# A minibinder against a mussel C1q domain, one mutation at a time

Our starting design was a 91-residue minibinder, set against a C1q domain-containing protein from the zebra mussel, Dreissena polymorpha.

The target: MFKTATCLLLLCLETSALSDGISPTMPELLTTINELKQRVSALEVKNSVGPIAFTAGLRNTLVHVGDHQHIVFDIVRTNIGGAYNPVDGHFIAPVRGAYVFFVMLTNFVDHAASVQLLRNGQFLGHVLADDTGNAFSTSTLAVTAQLEVGDHVWV

The starting binder: HKKNLVDAVAFHRVLKDEDGNYILPMIADDRFLKLFLKVLQSFKEDLEENGEDTDDFEIDEDPEKGEVTARMTKEQFEKFKDFMEEYFRKQ

Co-folded model of the target and the binder:
Amino acid sequence: MFKTATCLLLLCLETSALSDGISPTMPELLTTINELKQRVSALEVKNSVGPIAFTAGLRNTLVHVGDHQHIVFDIVRTNIGGAYNPVDGHFIAPVRGAYVFFVMLTNFVDHAASVQLLRNGQFLGHVLADDTGNAFSTSTLAVTAQLEVGDHVWV
Amino acid sequence: HKKNLVDAVAFHRVLKDEDGNYILPMIADDRFLKLFLKVLQSFKEDLEENGEDTDDFEIDEDPEKGEVTARMTKEQFEKFKDFMEEYFRKQ
């Protein structure tokens, strides 16, 4: 990693001077600084304003087949912002902020089940699907959580 | 074994506008969009029943994009968080 922006600026100046046949002046340096400021501002707005949306489901029915820690969704319908990693099944917050989480659990007759929503291993909430006899039922968890950059959320 | 225990999830970042209002987008399939609309409408009715001003509480539907967006004040958002969690707990 370069130690300072001064070193990077000097390298850019030498390359530019060789390409153009002239050395940069103070006004040219100020113009370059302003252009870099504009680029940084635009990147900050893109990172802070862009939508982050993930929706997914499972292709096949899962029953307690040794998966006791978390679920990896294999039908990703929406992954705007790229926050979901389909390899480890974690949603990773790319920006600090409030997020809303919905989890729908559908049970079959004669089964009761619950799942937990976790942030960095910490409990955020759970949803329970009761055994209600002859009918399918859907239970929904909705929670809001403040996340920091790099926080992991999984089911 | 029949159907899996978790069949759908939706995770969305809450946004803020320049005035400090909260924007809650839902970009999802029809099932989640209908669910989100129901809780939003229920919350708006709850505010109205309590005599609260709802002029700043807006719901915008864009079915072509598969999107529903709610805009609300900070005070409304703080109430909505608890309302939404309780709404689904009673299901």
């Amino acid at each position: 990693m370069f130690k300072t922006a001064t070193c990077l600026l000097l390298l850019c100046l030498e390359t530019s001077a060789l390409s153009d046949g002239i050395s940069p002046t103070m006004p040219e340096l100020l113009t370059t600084i302003n252009e870099l400021k504009q680029r940084v501002s635009a990147l900050e707005v893109k990172n802070s304003v862009g939508p982050i949306a993930f929706t997914a489901g499972l292709r096949n029915t899962l029953v307690h087949v040794g998966d006791h820690q978390h679920i990896v969704f294999d039908i990703v319908r929406t992954n705007i912002g790229g926050a979901y990693n389909p390899v480890d099944g974690h949603f990773i917050a790319p920006v600090r902020g409030a997020y809303v989480f919905f989890v729908m659990l559908t049970n079959f007759v004669d089964h009761a089940a619950s799942v937990q929503l976790l942030r960095n291993g910490q409990f955020l909430g759970h949803v329970l699907a009761d055994d209600t006899g002859n009918a399918f039922s859907t239970s929904t968890l909705a929670v809001t959580a403040q996340l920091e950059v790099g926080d992991h959320v999984w089911v | 074994h029949k159907k899996n225990l978790v069949d759908a999830v939706a995770f969305h970042r809450v946004l803020k506008d320049e005035d400090g209002n909260y924007i809650l987008p839902m970009i999802a399939d029809d099932r989640f969009l209908k669910l989100f609309l129901k809780v939003l409408q229920s919350f708006k009715e709850d505010l109205e029943e309590n005599g609260e001003d709802t002029d700043d509480f807006e719901i915008d539907e864009d079915p072509e994009k598969g999107e529903v967006t709610a805009r609300m004040t900070k005070e409304q958002f703080e109430k909505f968080k608890d309302f939404m969690e309780e709404y689904f707990r009673k299901q």

The binder's first strand, L5 through R13, lay along the target's strands, making backbone hydrogen bonds to the stretch from I52 to A56 on one side and V100 to T106 on the other. The binder's helices covered the neighboring surface around target F102, M104, T140 and A142. All structures and binding effects here were computed, and none has been tested experimentally.

## 1. F11->K

We began in the binder's first strand. F11 hydrogen-bonded through its backbone to target F54, and its ring sat among F54, F91, F101, L117 and V153. Lysine was predicted to impair binding severely, and the starting design remained the running best. The mutant could not be placed on the target with confidence, so its contacts were unknown. Most likely, this greasy pocket could not accommodate a charge in place of the ring.

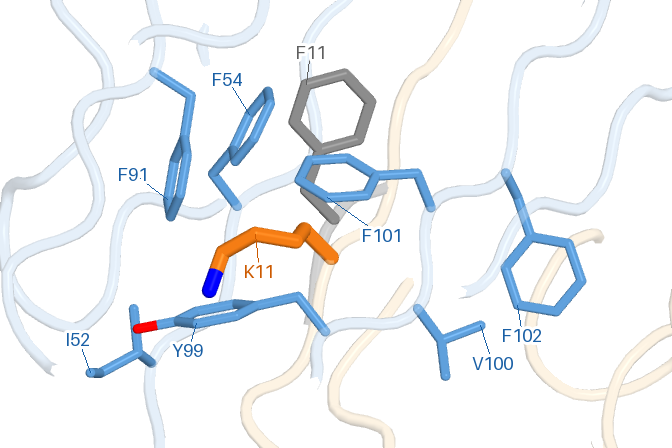
F11->K near target F54, F91 and F101, with the old side chain in gray, the new one in orange and target residues in blue. Only one of the repeated predictions is pictured each time, with dashes for its possible hydrogen bonds; the description keeps to bonds found in a majority of the models.

## 2. A10->F

Next door, binder A10 made a backbone hydrogen bond to target F102. Phenylalanine was computed to be unfavorable. The ring reached target T55, F102 and M104, and a few contacts appeared elsewhere, but binder I27 lost target A53 and I80, and binder R31 lost M104. The added bulk seemed to displace the binder's own neighboring residues.

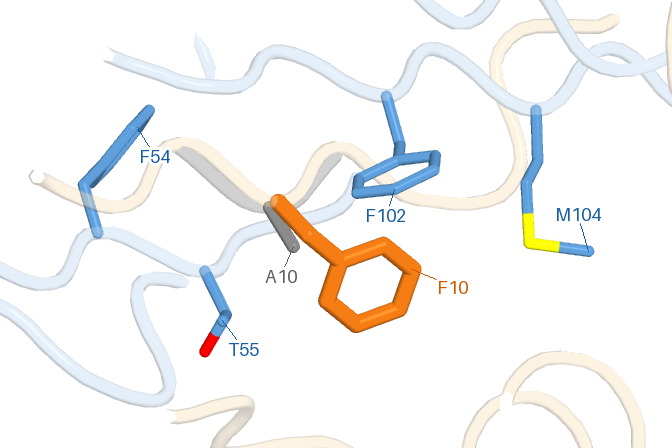
A10->F beside target T55, F102 and M104.

## 3. H12->V

Binder H12 rested against target A53 and paired its backbone with V100. Valine was predicted to be harmless but no better, so histidine stayed. The backbone bond survived, the A53 contact disappeared, and binder A10 now touched target F102. Apparently the histidine ring itself was dispensable.

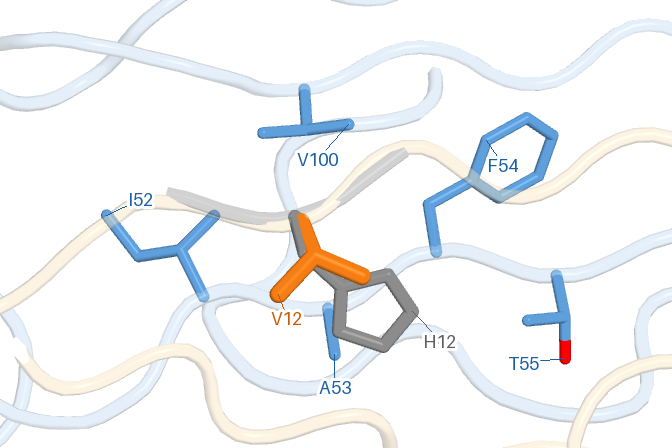
H12->V with target A53 and V100.

## 4. L5->A

At the beginning of the strand, binder L5 hydrogen-bonded to target T106 through its backbone, without steady side-chain packing. Alanine was expected to enhance affinity, and this design became the running best. A5 only grazed target T61 and T106, so new contacts did not explain the gain. Perhaps a smaller side chain let this end of the strand settle more easily.

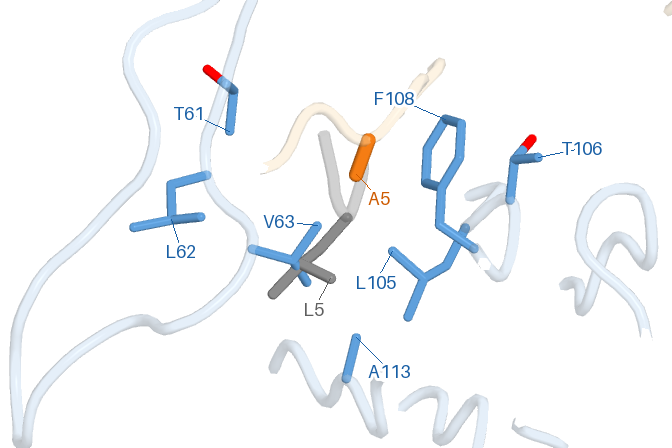
L5->A near target T61, L62 and T106.

## 5. A8->E

From here on, the designs carried L5->A. Binder A8 was paired with the backbone of target M104, and the glutamate version scored below the running best. E8 kept that bond and formed a salt bridge with target R77, while binder L35 lost target F102. One possibility is that the bridge did not repay the cost of drawing a carboxylate out of water.

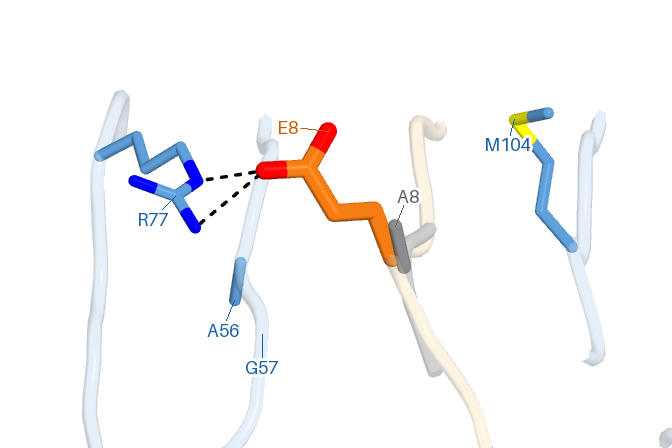
A8->E with target R77 and M104.

## 6. H12->S

We returned to binder H12, with its contact to target A53 and backbone bond to V100. Serine was predicted to impair binding. Like valine, it kept the bond and lost A53, so that loss alone could hardly be the reason. This time, binder D29 also lost its salt bridge to target R77, and binder L35 left F102 and M104. Histidine and valine may both have supplied supporting bulk that serine lacked.

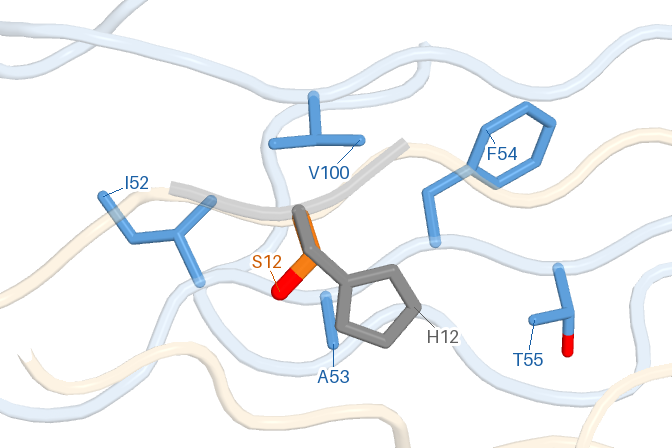
H12->S with target A53 and V100.

## 7. L35->F

In the binder's first helix, L35 lay against target F102 and M104. The larger phenylalanine was expected to reduce affinity. F35 touched F102 and T140 but gave up M104, and binder R31, F32 and E85 lost their contacts with target M104, F102 and V143, respectively. A rigid ring probably fitted this shared patch less well than leucine did.

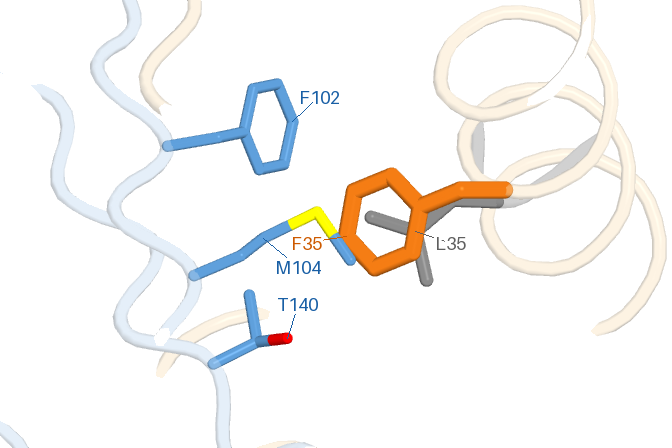
L35->F among target F102, M104 and T140.

## 8. R31->F

One helical turn earlier, binder R31 leaned on target M104, close to the similarly charged target R77. Phenylalanine was computed to be strongly unfavorable. It removed the potential repulsion and still touched M104, yet binder F32 lost F102, and binder L35 lost both F102 and M104. Arginine's flexible chain, with a tip that can face water, may have let the helix sit in a way the ring could not.

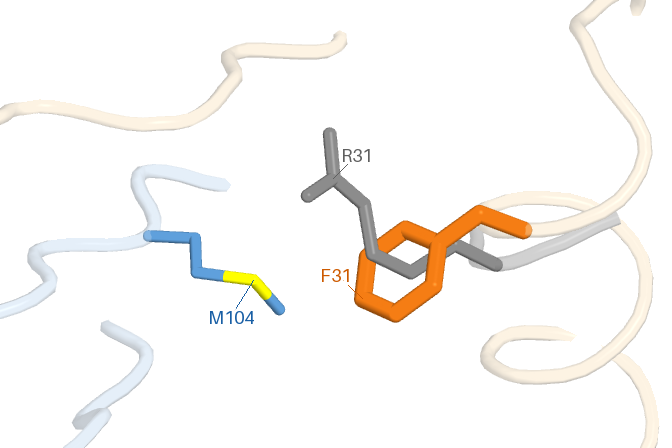
R31->F beside target M104.

## 9. K81->R

In the second helix, binder K81 touched target T144. Arginine scored about level with the running best and was not carried forward. It made the same contact, suggesting that either long, positive side chain would serve.

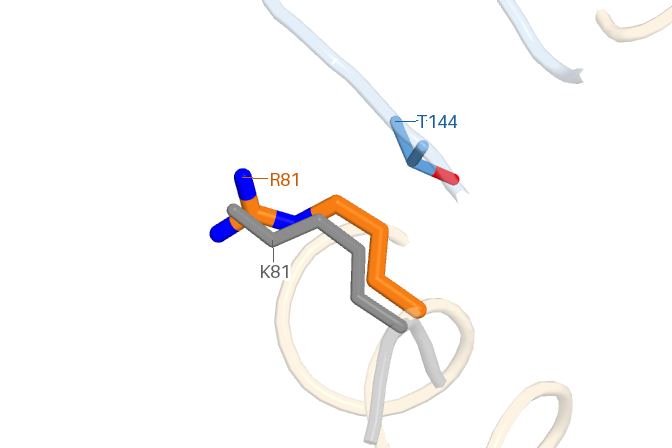
K81->R beside target T144.

## 10. F88->W

Further along that helix, binder F88 nestled against target F102, T140 and A142. Tryptophan was predicted to be very harmful. It touched those same residues, and the only loss was between binder L35 and target F102. The contacts did little to explain so large a drop, though the bigger ring may have crowded the site.

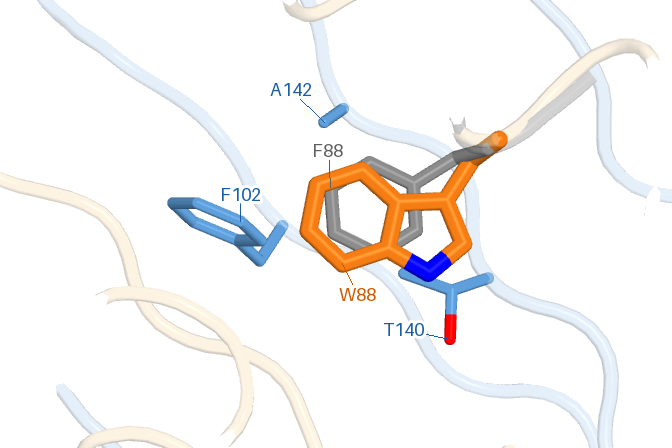
F88->W against target F102, T140 and A142.

## 11. A10->L

Back in the strand, binder A10, bonded to the backbone of target F102, became leucine. This design scored far below the running best. L10 reached target T55 and F102, but binder I27 again lost A53 and I80, and the salt bridge from binder D29 to target R77 broke. As with phenylalanine, crowding seemed the likely cause.

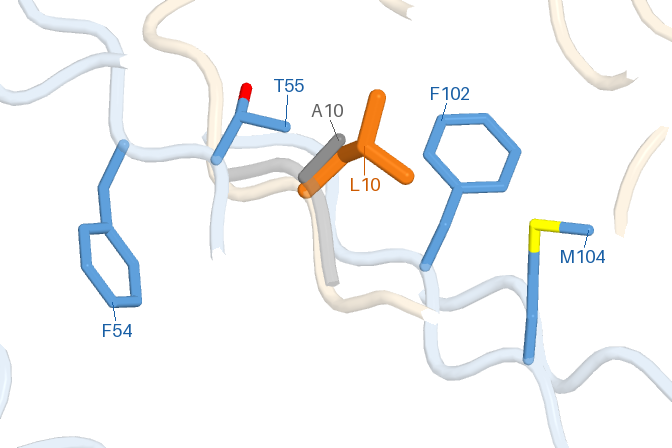
A10->L with target T55 and F102.

## 12. R13->K

Binder R13 paired its backbone with target I52, lay along I52, V95 and Y99, and hydrogen-bonded to the backbone of V49. Lysine was computed to be roughly neutral, and arginine stayed. Of those contacts, K13 lost only the V49 bond, which suggested that the long hydrocarbon stem mattered more than the particular charged tip.

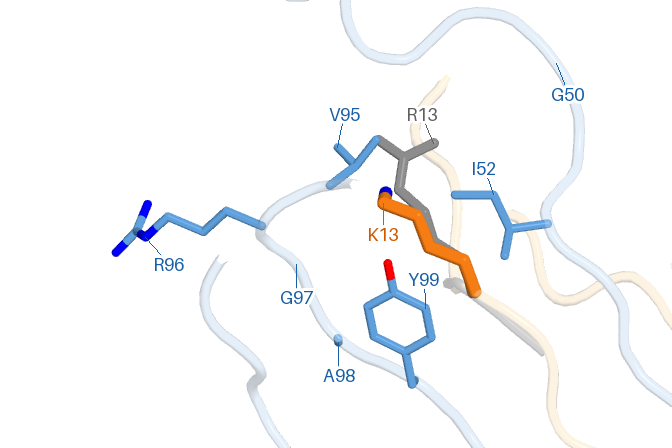
R13->K near target I52, V95 and Y99.

## 13. A10->M

Flexible methionine then replaced binder A10, the backbone partner of target F102. It was predicted to impair binding, though less than leucine. M10 touched target T55 and F102, while binder I27 lost A53, D29 lost R77, and L35 lost F102. Every larger residue tried here had separated binder I27 from target A53, pointing to a shortage of room.

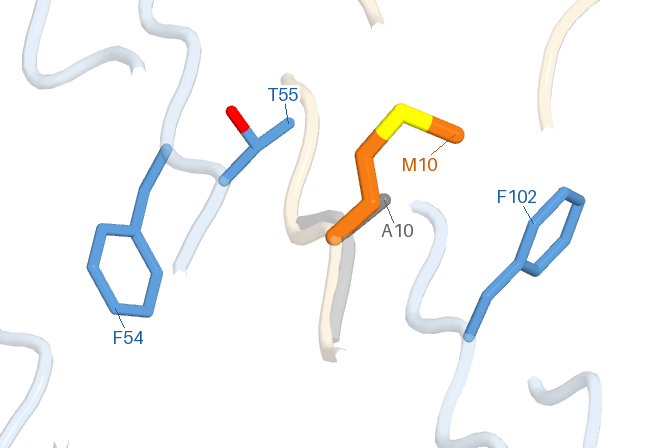
A10->M with target T55 and F102.

## 14. A28->P

In the loop before the first helix, binder A28 just brushed target T55. Proline was expected to reduce affinity. P28 had no lasting contact with the target, adjacent D29 lost its salt bridge to target R77, and binder L35 lost F102 and M104. Proline's constrained backbone may have bent the loop and shifted the helix that followed.

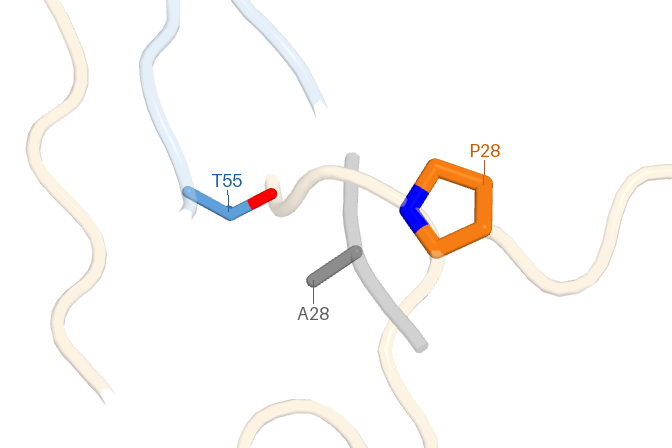
A28->P near target T55.

## 15. D7->A

In the running best, binder D7 made only glancing contact with target A56, G57, L58, M104, L105 and T106. Alanine was predicted to improve binding, giving a new running best. A7 packed against target F73. Nearby, binder N4 and A5 gained backbone bonds to target F108 and L62, and binder V6 met T61. Removing a charge that had no partner in these largely nonpolar surroundings probably let the strand seat more closely.

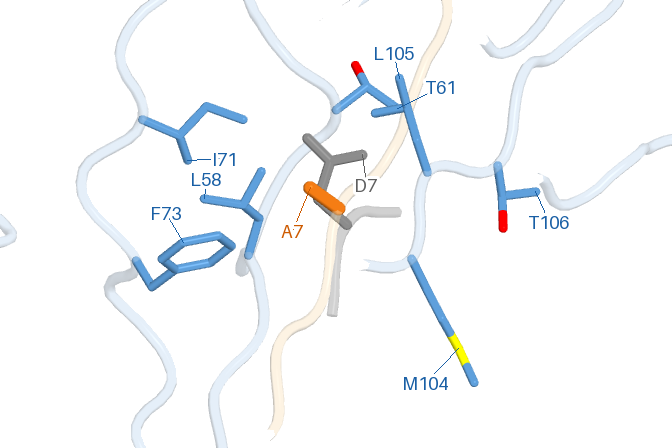
D7->A near target L58, F73 and L105.

## What the target wants

The best design overall carried L5->A + D7->A. It scored far above the start, and its interface was predicted with confidence.

Its sequence: HKKNAVAAVAFHRVLKDEDGNYILPMIADDRFLKLFLKVLQSFKEDLEENGEDTDDFEIDEDPEKGEVTARMTKEQFEKFKDFMEEYFRKQ

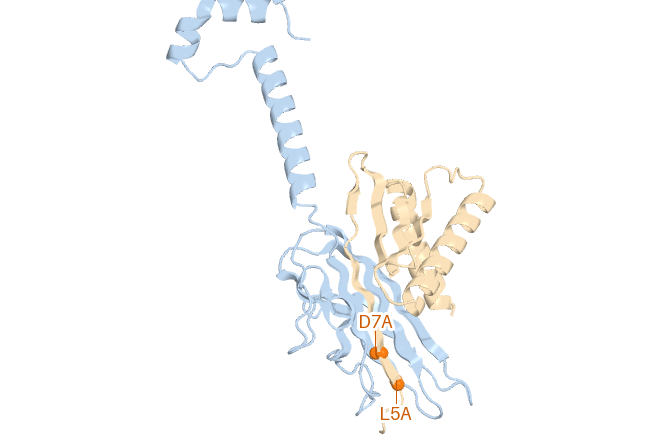
The final complex, with the target in pale blue, the binder in pale orange and the changed side chains, A5 and A7, as orange spheres.

The predictions favored a binder strand that paired with the target's backbone on both sides and filled its hydrophobic pocket with F11. Binder V9 also packed there in the models, though it was never varied. Alanine was preferred at binder positions 5, 7, 8 and 10, while position 12 accepted histidine or valine, and positions 13 and 81 took lysine or arginine. Over target F102, M104, T140 and A142, the models favored keeping binder R31, L35 and F88.

They argued against charge at binder positions 7, 8 and 11, bulk at 10, serine at 12, proline at 28, and new or larger rings at 31, 35 and 88. On this target, predicted binding benefited from trimming side chains near the start of the strand, while an extra contact often came at a neighbor's expense.